The target was a DNA-binding response regulator from Bacteroidota, or possibly one domain of it.

Target sequence: MKQEKITLALVDDHQIVIDGLTSLLKGHDRFQFAFATTDSSEVVEKLGSHPIDVLLTDVMMPKLPGNKLARQVKEKYPGIKILALSMSGQGDLVNEMIEEADIAGYVLKNIGKQELVTALEKIAGGGIYFSEEVIDELQRNSQRKKQKEEAHLTAREIEIIRLIEKEYNNKLIAETLFISERTVETHRKNIFRKTNTNSVIGLVKYAYEHKLI

Starting minibinder sequence: QKSKLTEEDVNEIIDKIVDDIIIAFKKFLKSNGNSDDNKDKFIQFYKFLIRFRRRAKKILAKKLQ

Backbone model:
């Protein structure tokens, strides 16, 4: 039985990424591009006259961001599989793409030819493909959210951490938030206890690592 | 007079439950799985669970109306 070609469309606001990915698949007889564009706003209309199997889309784009494009594509063309491309596997971005569009895959833009071929064949066949780095970040992201929740930091405590990061002393924090210095000291003690830290440097590092600020 | 759960309260509860399930499933795979396909199993379950989370929030938001 002849293998049918997998028909692709590619959306990225940077022409060099389009040229690179197109060149990466050049000469591979399983793939063909129906179109490639730097303008995400024209994609849904173009799909009406250019049927495809898999849409490769950037996540962070001007005009129409990748999560919204993917949602519009899945709403109008539910049979199209979506492979997200990103410079970053940040867990919240991945979650948005899954929630909005039930994406079939998420890979980083530094992907090599063999991995991209594997991903596209798996997705076209009805499977899913997420880069190992992306999967690892999803696992870490859930752990960080659990740790933040277990610390039980209040909104006021987060405000104080932000001012500590800006190098405000207790007097300036108190003035900024319209509370007494004694109240600031109480909040700082609770913050150090809840985060299990014992220095300003340790607290700020904790806050950045757990995306509290 | 009863305390009422807000949509934000319900969403927070769902998020906590989902994160607990994700963490527990990762631990289950580490203890009982083959490391070569554990990530494949994890991401398939993860994707299902994130979609379920969205649906659960929508259903419960309607019940709070």
């Amino acid at each position: 039985m002849k293998q049918e070609k997998i028909t692709l469309a590619l959306v990225d606001d940077h022409q060099i990424v389009i040229d690179g990915l197109t060149s990466l698949l050049k000469g591979h007889d399983r793939f063909q591009f129906a179109f490639a564009t730097t303008d995400s706003s024209e994609v849904v209309e173009k799909l009406g006259s250019h049927p495809i199997d898999v849409l490769l889309t950037d996540v962070m784009m001007p005009k129409l961001p990748g999560n919204k494009l993917a949602r519009q594509v899945k709403e109008k063309y539910p049979g199209i599989k979506i492979l997200a491309l990103s410079m970053s596997g940040q867990g919240d971005l991945v979650n948005e793409m899954i929630e909005e569009a039930d994406i079939a895959g998420y890979v980083l833009k530094n992907i090599g030819k063999q991995e991209l071929v594997t991903a596209l064949e798996k997705i076209a066949g009805g499977g899913i493909y997420f880069s190992e780095e992306v999967i690892d970040e999803l696992q870490r992201n859930s752990q960080r959210k659990k740790q933040k929740e277990e610390a039980h930091l209040t909104a006021r405590e987060i405000e104080i951490i932000r001012l500590i990061e800006k190098e405000y002393n207790n007097k300036l924090i108190a003035e900024t938030l319209f509370i007494s210095e004694r109240t600031v000291e109480t909040h700082r003690k609770n913050i150090f206890r809840k985060t299990n830290t014992n220095s300003v440097i340790g607290l700020v590092k904790y806050a950045y690592e757990h995306k509290l600020i | 007079q009863k305390s009422k759960l807000t949509e934000e309260d319900v969403n927070e509860i769902i998020d906590k439950i989902v994160d607990d399930i994700i963490i527990a499933f990762k631990k289950f795979l580490k203890s009982n799985g083959n490391s070569d396909d554990n990530k494949d199993k994890f991401i398939q379950f993860y994707k299902f669970l994130i979609r379920f989370r969205r649906r659960a929030k929508k259903i419960l938001a309607k019940k709070l109306q």

All structures and effects on binding described here were computed rather than measured.

## Candidate 1: I43Y and R51K

The first candidate made two changes in the binder's second helix, I43Y and R51K. I43 had rested against the target's F130 and I135. R51 had formed a salt bridge with target D102, touched I98, and hydrogen-bonded to the backbone of I98 and E99.

With both changes included, the binder was predicted to fall far short of the starting sequence, which remained the working design. No reliable bound structure emerged. Tyrosine may have crowded a hydrophobic patch, and lysine cannot reproduce arginine's spread of hydrogen bonds, but the two effects could not be separated.

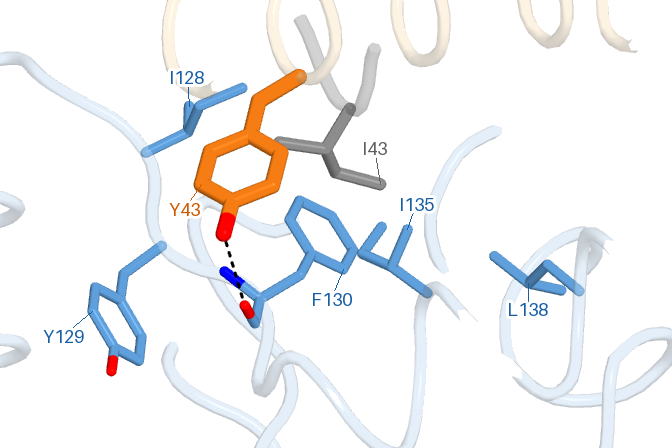
I43Y near target I128, F130, I135 and L138, with the old side chain in gray, the new one in orange and target residues in blue. Each close-up shows one of several predicted models, with close polar atoms joined by dashes; only those that persist from model to model count as bonds in the text.

## Candidate 2: K26R and R51Y

K26R altered a first-helix lysine that had leaned on target Q139, while R51Y replaced the arginine paired with target D102.

Grafting these changes onto the working design greatly loosened its predicted grip, and the binder could not be placed with confidence. K26R preserved a positive charge whereas R51Y removed one, making the lost salt bridge a plausible, though unproven, cause.

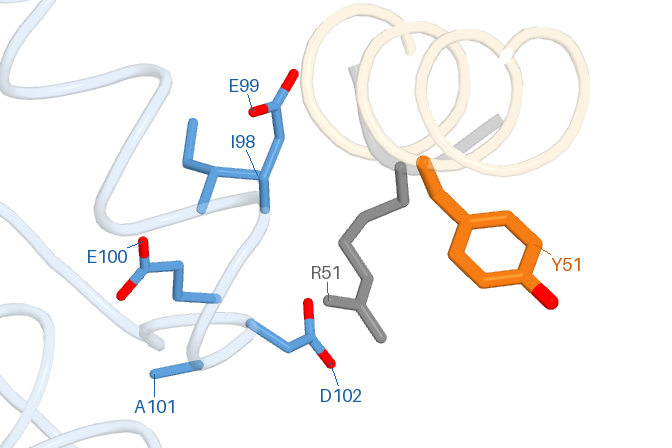
R51Y beside the target stretch from I98 to D102.

## Candidate 3: I43E and R53F

I43E put an acid where isoleucine had met target F130 and I135. R53F replaced a second-helix arginine that had formed a salt bridge with target E99 while lying near the like charge of target K145.

The computed effect on binding, judged against the working design, was a large reduction. The complex was too uncertain for contacts to be read. Burying a carboxylate against hydrophobic residues is generally costly, although either change could have been responsible.

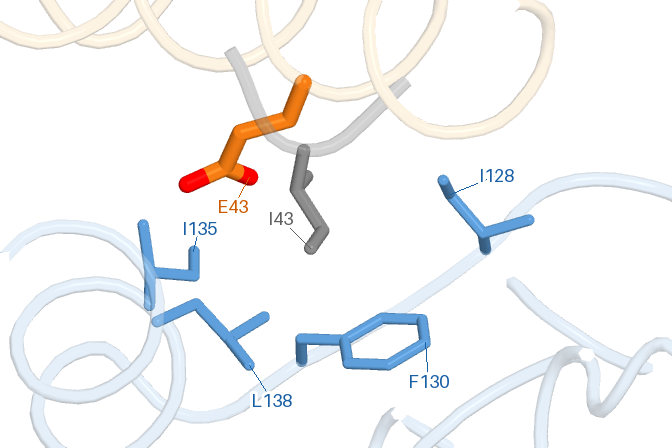
I43E overlaid on the earlier design's pose, with target I128, F130, I135 and L138.

## Candidate 4: D20N and F42Y

D20N neutralized the first-helix partner of target K146. F42Y added a hydroxyl to a second-helix ring that had lain against target I135 and Q139.

As a result, predicted affinity was lost. N20 held K146 by a hydrogen bond in place of the salt bridge, and Y42 kept the old ring's neighbors. Binder I22 left target S142, while binder R51 and R54 gained packing against target E99 and E100, respectively. Weaker charge pairing may have contributed, but a cost from the hydroxyl could not be excluded.

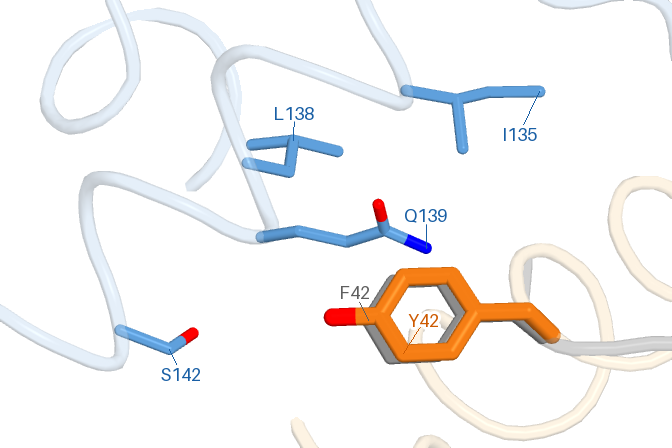
F42Y among target I135, L138, Q139 and S142.

## Candidate 5: R53G

R53G removed the binder side chain that had paired with target E99 and sat close to target K145.

Modelled affinity following this change turned out about the same, and the change was not carried forward. G53 made no lasting contact, but binder K57 took up a salt bridge with E99. A charged neighbor one helical turn away had apparently covered for the missing arginine.

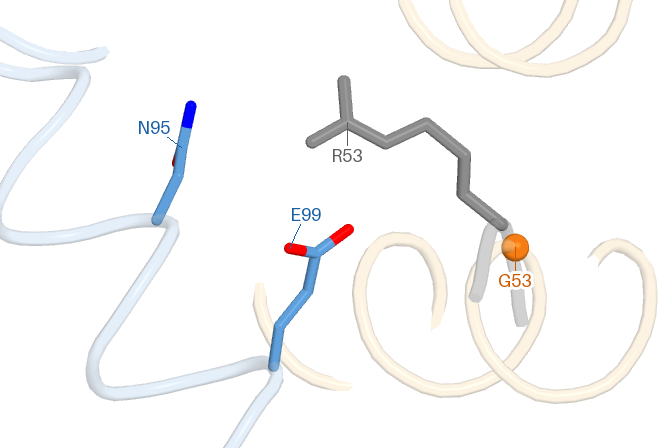
R53G with target N95 and E99.

## Candidate 6: K16V and I22N

Both K16V and I22N lay in the binder's first helix. K16 had met target E149 through packing and a salt bridge, and I22 had touched target S142.

With this pair present, the binder was expected to underperform the working design. Neither new residue engaged the target steadily. Binder I23 also slipped off target S142 and Q143, although binder K26 gained a hydrogen bond to the backbone of target Q139. The first helix seemed to have given up more than it recovered.

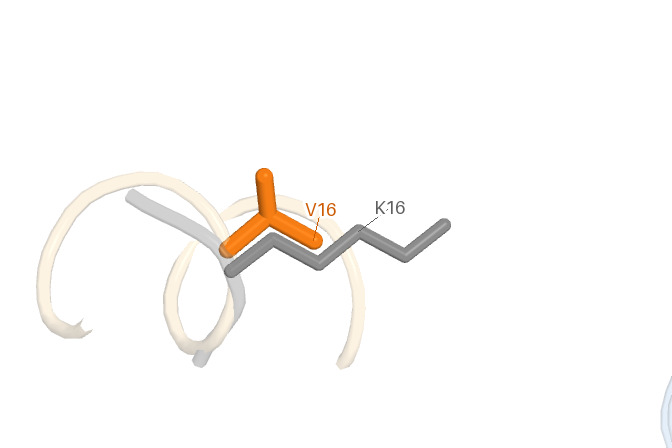
K16V with the old binder overlaid on the new pose and no target residue near enough to draw.

## Candidate 7: R53F

R53F now appeared alone, putting an aromatic ring in place of the arginine that had bridged to target E99.

Adding it to the working design sharply weakened the predicted hold on the target, leaving no trustworthy binding arrangement. Because glycine had been tolerated here, loss of the arginine was an insufficient explanation. More likely, a bulky nonpolar ring suited these charged surroundings poorly. This change alone could also have accounted for candidate 3.

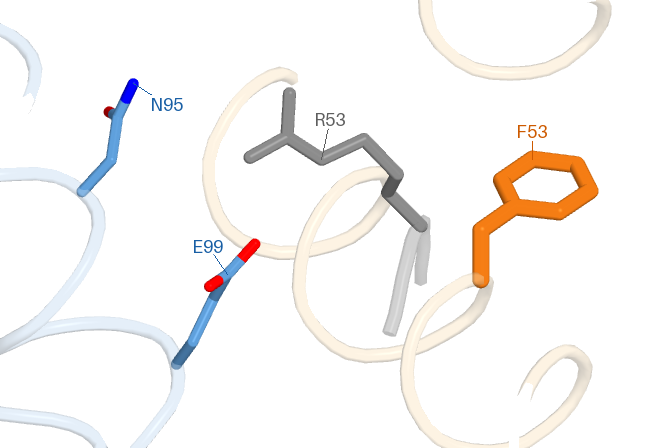
R53F superimposed on the earlier design's pose, near target N95 and E99.

## Candidate 8: F42W

F42W enlarged the second-helix aromatic residue that had rested on target I135 and Q139.

The predicted effect on binding was an improvement, and this candidate became the working design. W42 kept both neighbors and also reached target L138. Elsewhere, binder I22 lost touch with target S142, and binder D19 came near the like charge of target E149. The broader indole ring probably covered enough extra hydrophobic surface to outweigh those costs.

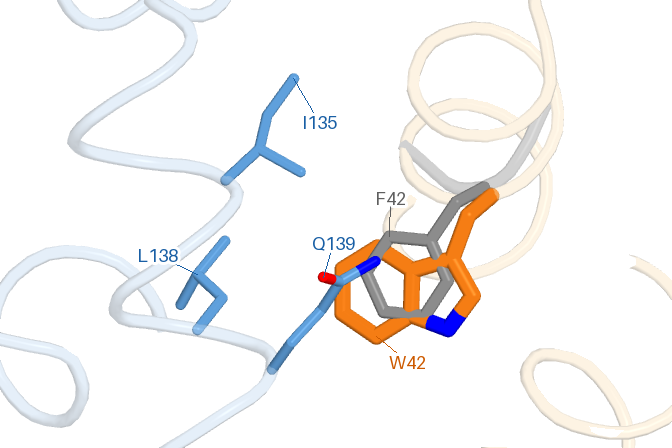
F42W against target I135, L138 and Q139.

## Candidate 9: Y46F

In the design now carrying W42, Y46F removed a hydroxyl from the second helix. Y46 had hydrogen-bonded to target N95 and nestled against N95, I98 and L138.

As a result of this change, much of the predicted affinity was lost, and the binder's position became uncertain. Since phenylalanine retains the ring, the comparison pointed to the hydroxyl, and presumably its bond to N95, as an important anchor.

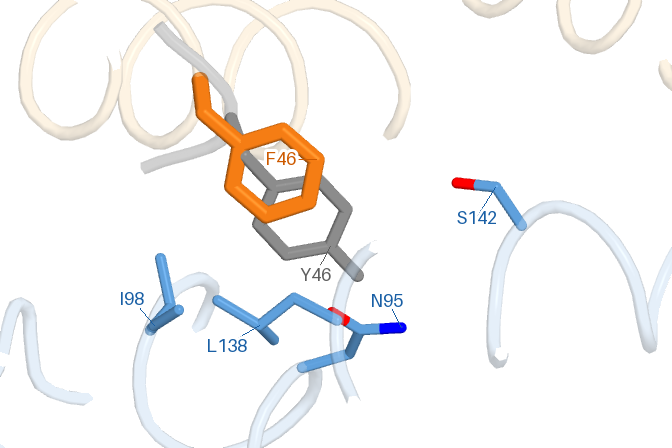
Y46F with target N95, I98, L138 and S142.

## Candidate 10: D20Y and I50E

D20Y replaced the acid paired with target K146. I50E introduced a charge where a second-helix isoleucine had pressed against target I98 and E99.

Computed affinity following these changes turned out far lower, with no dependable model of the complex. Glutamate at position 50 would have faced both a hydrophobic residue and another acid, a likely mismatch, though removing the D20 salt bridge may also have mattered.

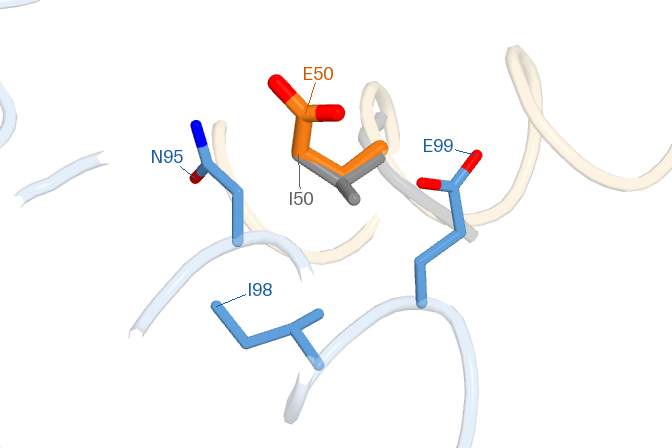
I50E laid onto the earlier design's pose, beside target N95, I98 and E99.

## Candidate 11: I43K and Y46D

I43K and Y46D placed charges on successive turns of the second helix. I43 had covered target F130 and I135, while Y46 had contacted target N95, I98 and L138.

Carrying both, the binder was predicted to trail the working design by a wide margin. No clear docking arrangement was found. Either charge would probably have had to shed water against a largely nonpolar surface, and aspartate lacked the ring and reach of tyrosine.

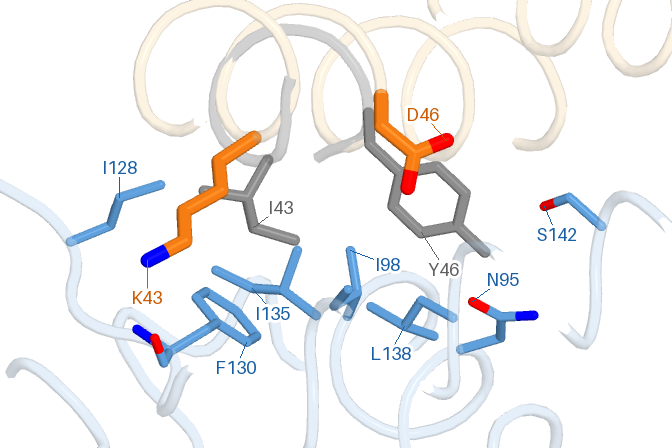
Y46D and I43K overlaid on the earlier design's pose, with target residues including N95, I98, F130 and I135.

## Candidate 12: K39Y and W42T

K39Y replaced a second-helix lysine that had formed salt bridges with target E132 and D136 and touched I135. W42T shrank the residue spanning target I135, L138 and Q139.

Grafting the pair onto the working design loosened its modelled grip severely, and the interface could not be resolved. Tyrosine offered the acids no countercharge, and threonine was probably too small to replace the indole. Their shares of the loss remained unknown.

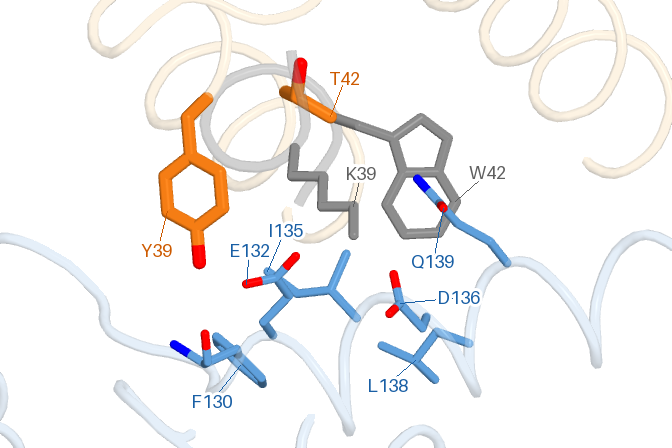
K39Y and W42T placed on the earlier design's pose, near target E132, I135, D136, L138 and Q139.

## Candidate 13: Y46A and R54K

Y46A stripped away the ring and hydroxyl that had engaged target N95, I98 and L138. R54K exchanged one basic residue for another where the second helix had touched target E99.

The effect on predicted binding was a steep reduction, and no contacts could be assigned reliably. Given the result of Y46F, alanine seemed sufficient to explain the loss, so little could be concluded about R54K.

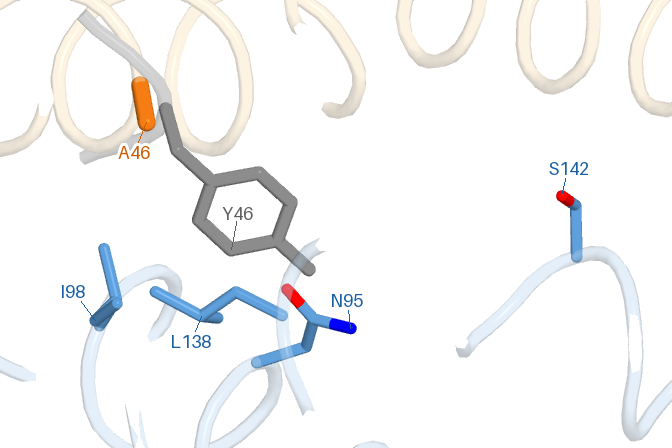
Y46A among target N95, I98, L138 and S142.

## Candidate 14: D19K and R53S

D19K reversed a first-helix charge that had sat near target E149. R53S shortened the binder's salt-bridge partner for target E99.

These changes cost the design some predicted affinity. K19 lay against target K145, exchanging one like-charge encounter for another. S53 had no stable partner, and binder Y46 lost its packing against target N95. The earlier tolerance of glycine at position 53 made repulsion at K19 the more tempting explanation, although it was not isolated.

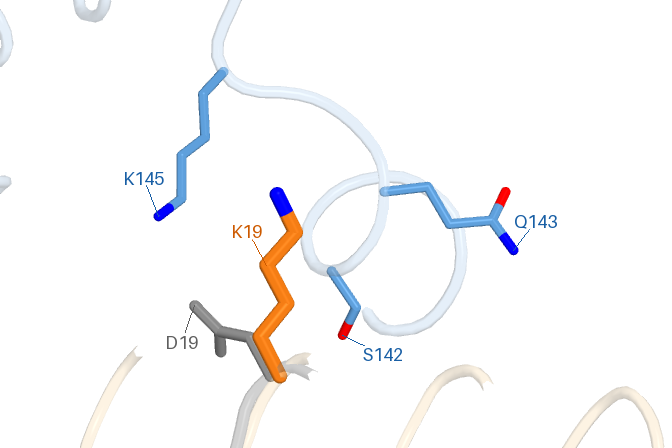
D19K near target S142, Q143 and K145, with the old binder overlaid on the new pose.

## Candidate 15: K26L and R51H

K26L altered the binder's contact with target Q139. R51H replaced the arginine that had touched target I98, bonded to the E99 backbone and formed a salt bridge with D102.

Predicted affinity following the pair turned out lower. L26 still met Q139, and H51 still touched I98 and D102. However, a hydrogen bond to D102 replaced the salt bridge, and the backbone bond disappeared. The shorter, mostly neutral histidine appeared to be only a partial substitute, though L26 may have contributed.

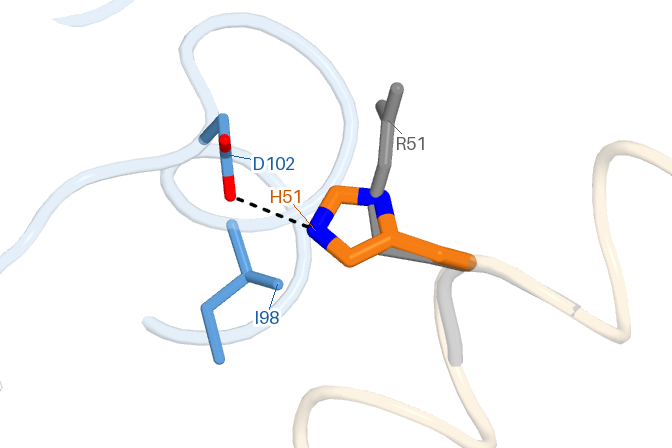
R51H with target I98 and D102, the old binder superimposed on the new pose.

## Candidate 16: I43T and Q44F

I43T and Q44F changed adjacent second-helix residues. I43 had sat against target F130 and I135, and Q44 against target I128.

With these changes included, the binder was expected to perform far below the working design, and its placement was unreliable. Smaller, more polar threonine may have covered the hydrophobic patch poorly, or phenylalanine may have crowded its site.

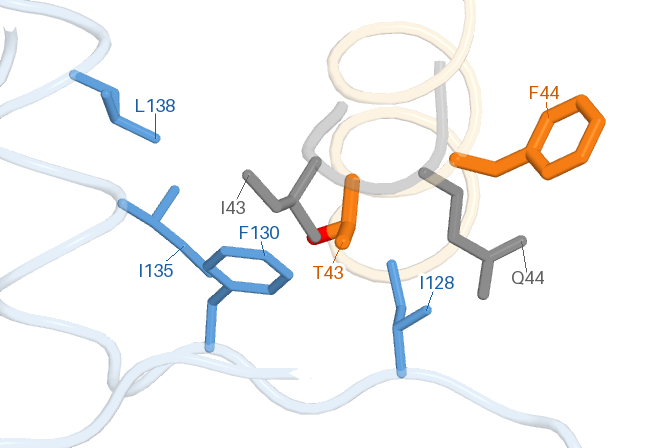
I43T and Q44F overlaid on the earlier design's pose, with target I128, F130, I135 and L138.

## Candidate 17: I23L and R54D

I23L shifted the branching of a first-helix side chain that had touched target S142 and Q143. R54D reversed the charge of the residue lying against target E99.

Introducing both greatly weakened the working design's computed grip, and no convincing complex was obtained. An aspartate facing the target's acidic E99, E100 and D102 would probably have been repelled, although leucine's different shape could also have played a part.

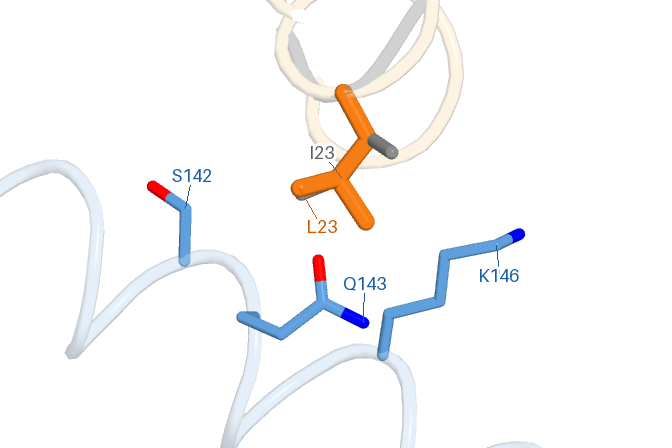
I23L set onto the earlier design's pose, beside target S142, Q143 and K146.

## Candidate 18: K4D and D19N

K4D reversed the charge of a binder loop residue that had made no persistent target contact. D19N neutralized the first-helix acid near target E149.

Judged against the working design, the predicted effect was an improvement, and both changes were kept. N19 settled against target S142, hydrogen-bonding to its side chain and backbone, while D4 remained without a steady partner. Binder K16 gained packing against target E149, and binder Y46 lost packing against target N95 but kept its hydrogen bond. Trading repulsion for hydrogen bonds at position 19 was a plausible explanation, though an indirect contribution from K4D could not be excluded.

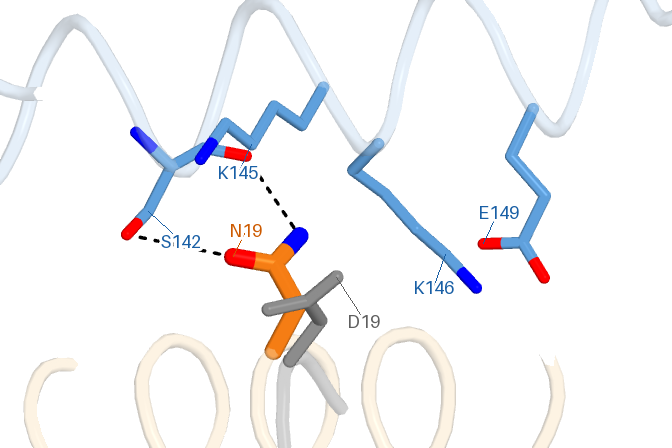
D19N with target S142, K145, K146 and E149.

## The resulting design

The best design overall was candidate 18, which carried K4D, D19N and F42W. It was predicted to bind far better than the starting design, with a confidently modelled interface.

Final sequence: QKSDLTEEDVNEIIDKIVNDIIIAFKKFLKSNGNSDDNKDKWIQFYKFLIRFRRRAKKILAKKLQ

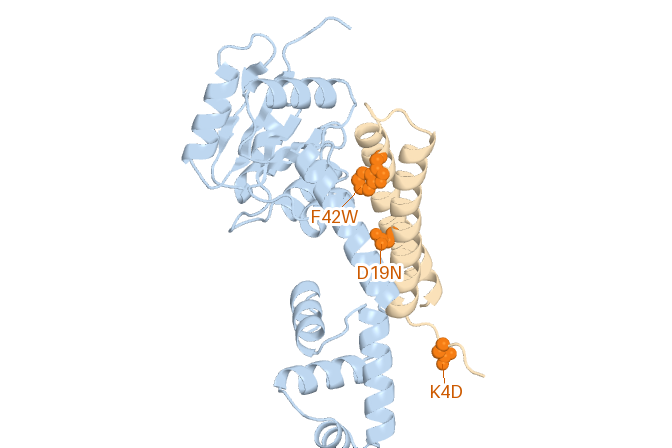
The whole final complex, with the target in pale blue, the binder in pale orange and the side chains changed by K4D, D19N and F42W as orange spheres.

## What the target wanted from a binder

The predictions favored a second helix with a hydrophobic center: W42 against target I135, L138 and Q139, I43 against target F130 and I135, and I50 against target I98. Binder Y46 combined ring packing with a hydrogen bond to target N95. Single changes supported tryptophan at 42 and tyrosine at 46, whereas the case for isoleucine at 43 and 50 rested on paired changes.

Around that center, the favored designs matched target acids with basic side chains: binder K39 with E132 and D136, binder K47 and R51 with D102, and binder R54 with E99. Arginine at 51 also reached the target backbone. Position 53 tolerated glycine but not phenylalanine. On the first helix, the predictions favored keeping K16 near target E149, D20 paired with target K146 and I23 against target S142 and Q143, with a neutral hydrogen-bonding residue at 19.

The computed results argued against polar or charged replacements in the hydrophobic center, removal of the Y46 hydroxyl, like charges facing each other, and giving up salt bridges that no neighbor could take over.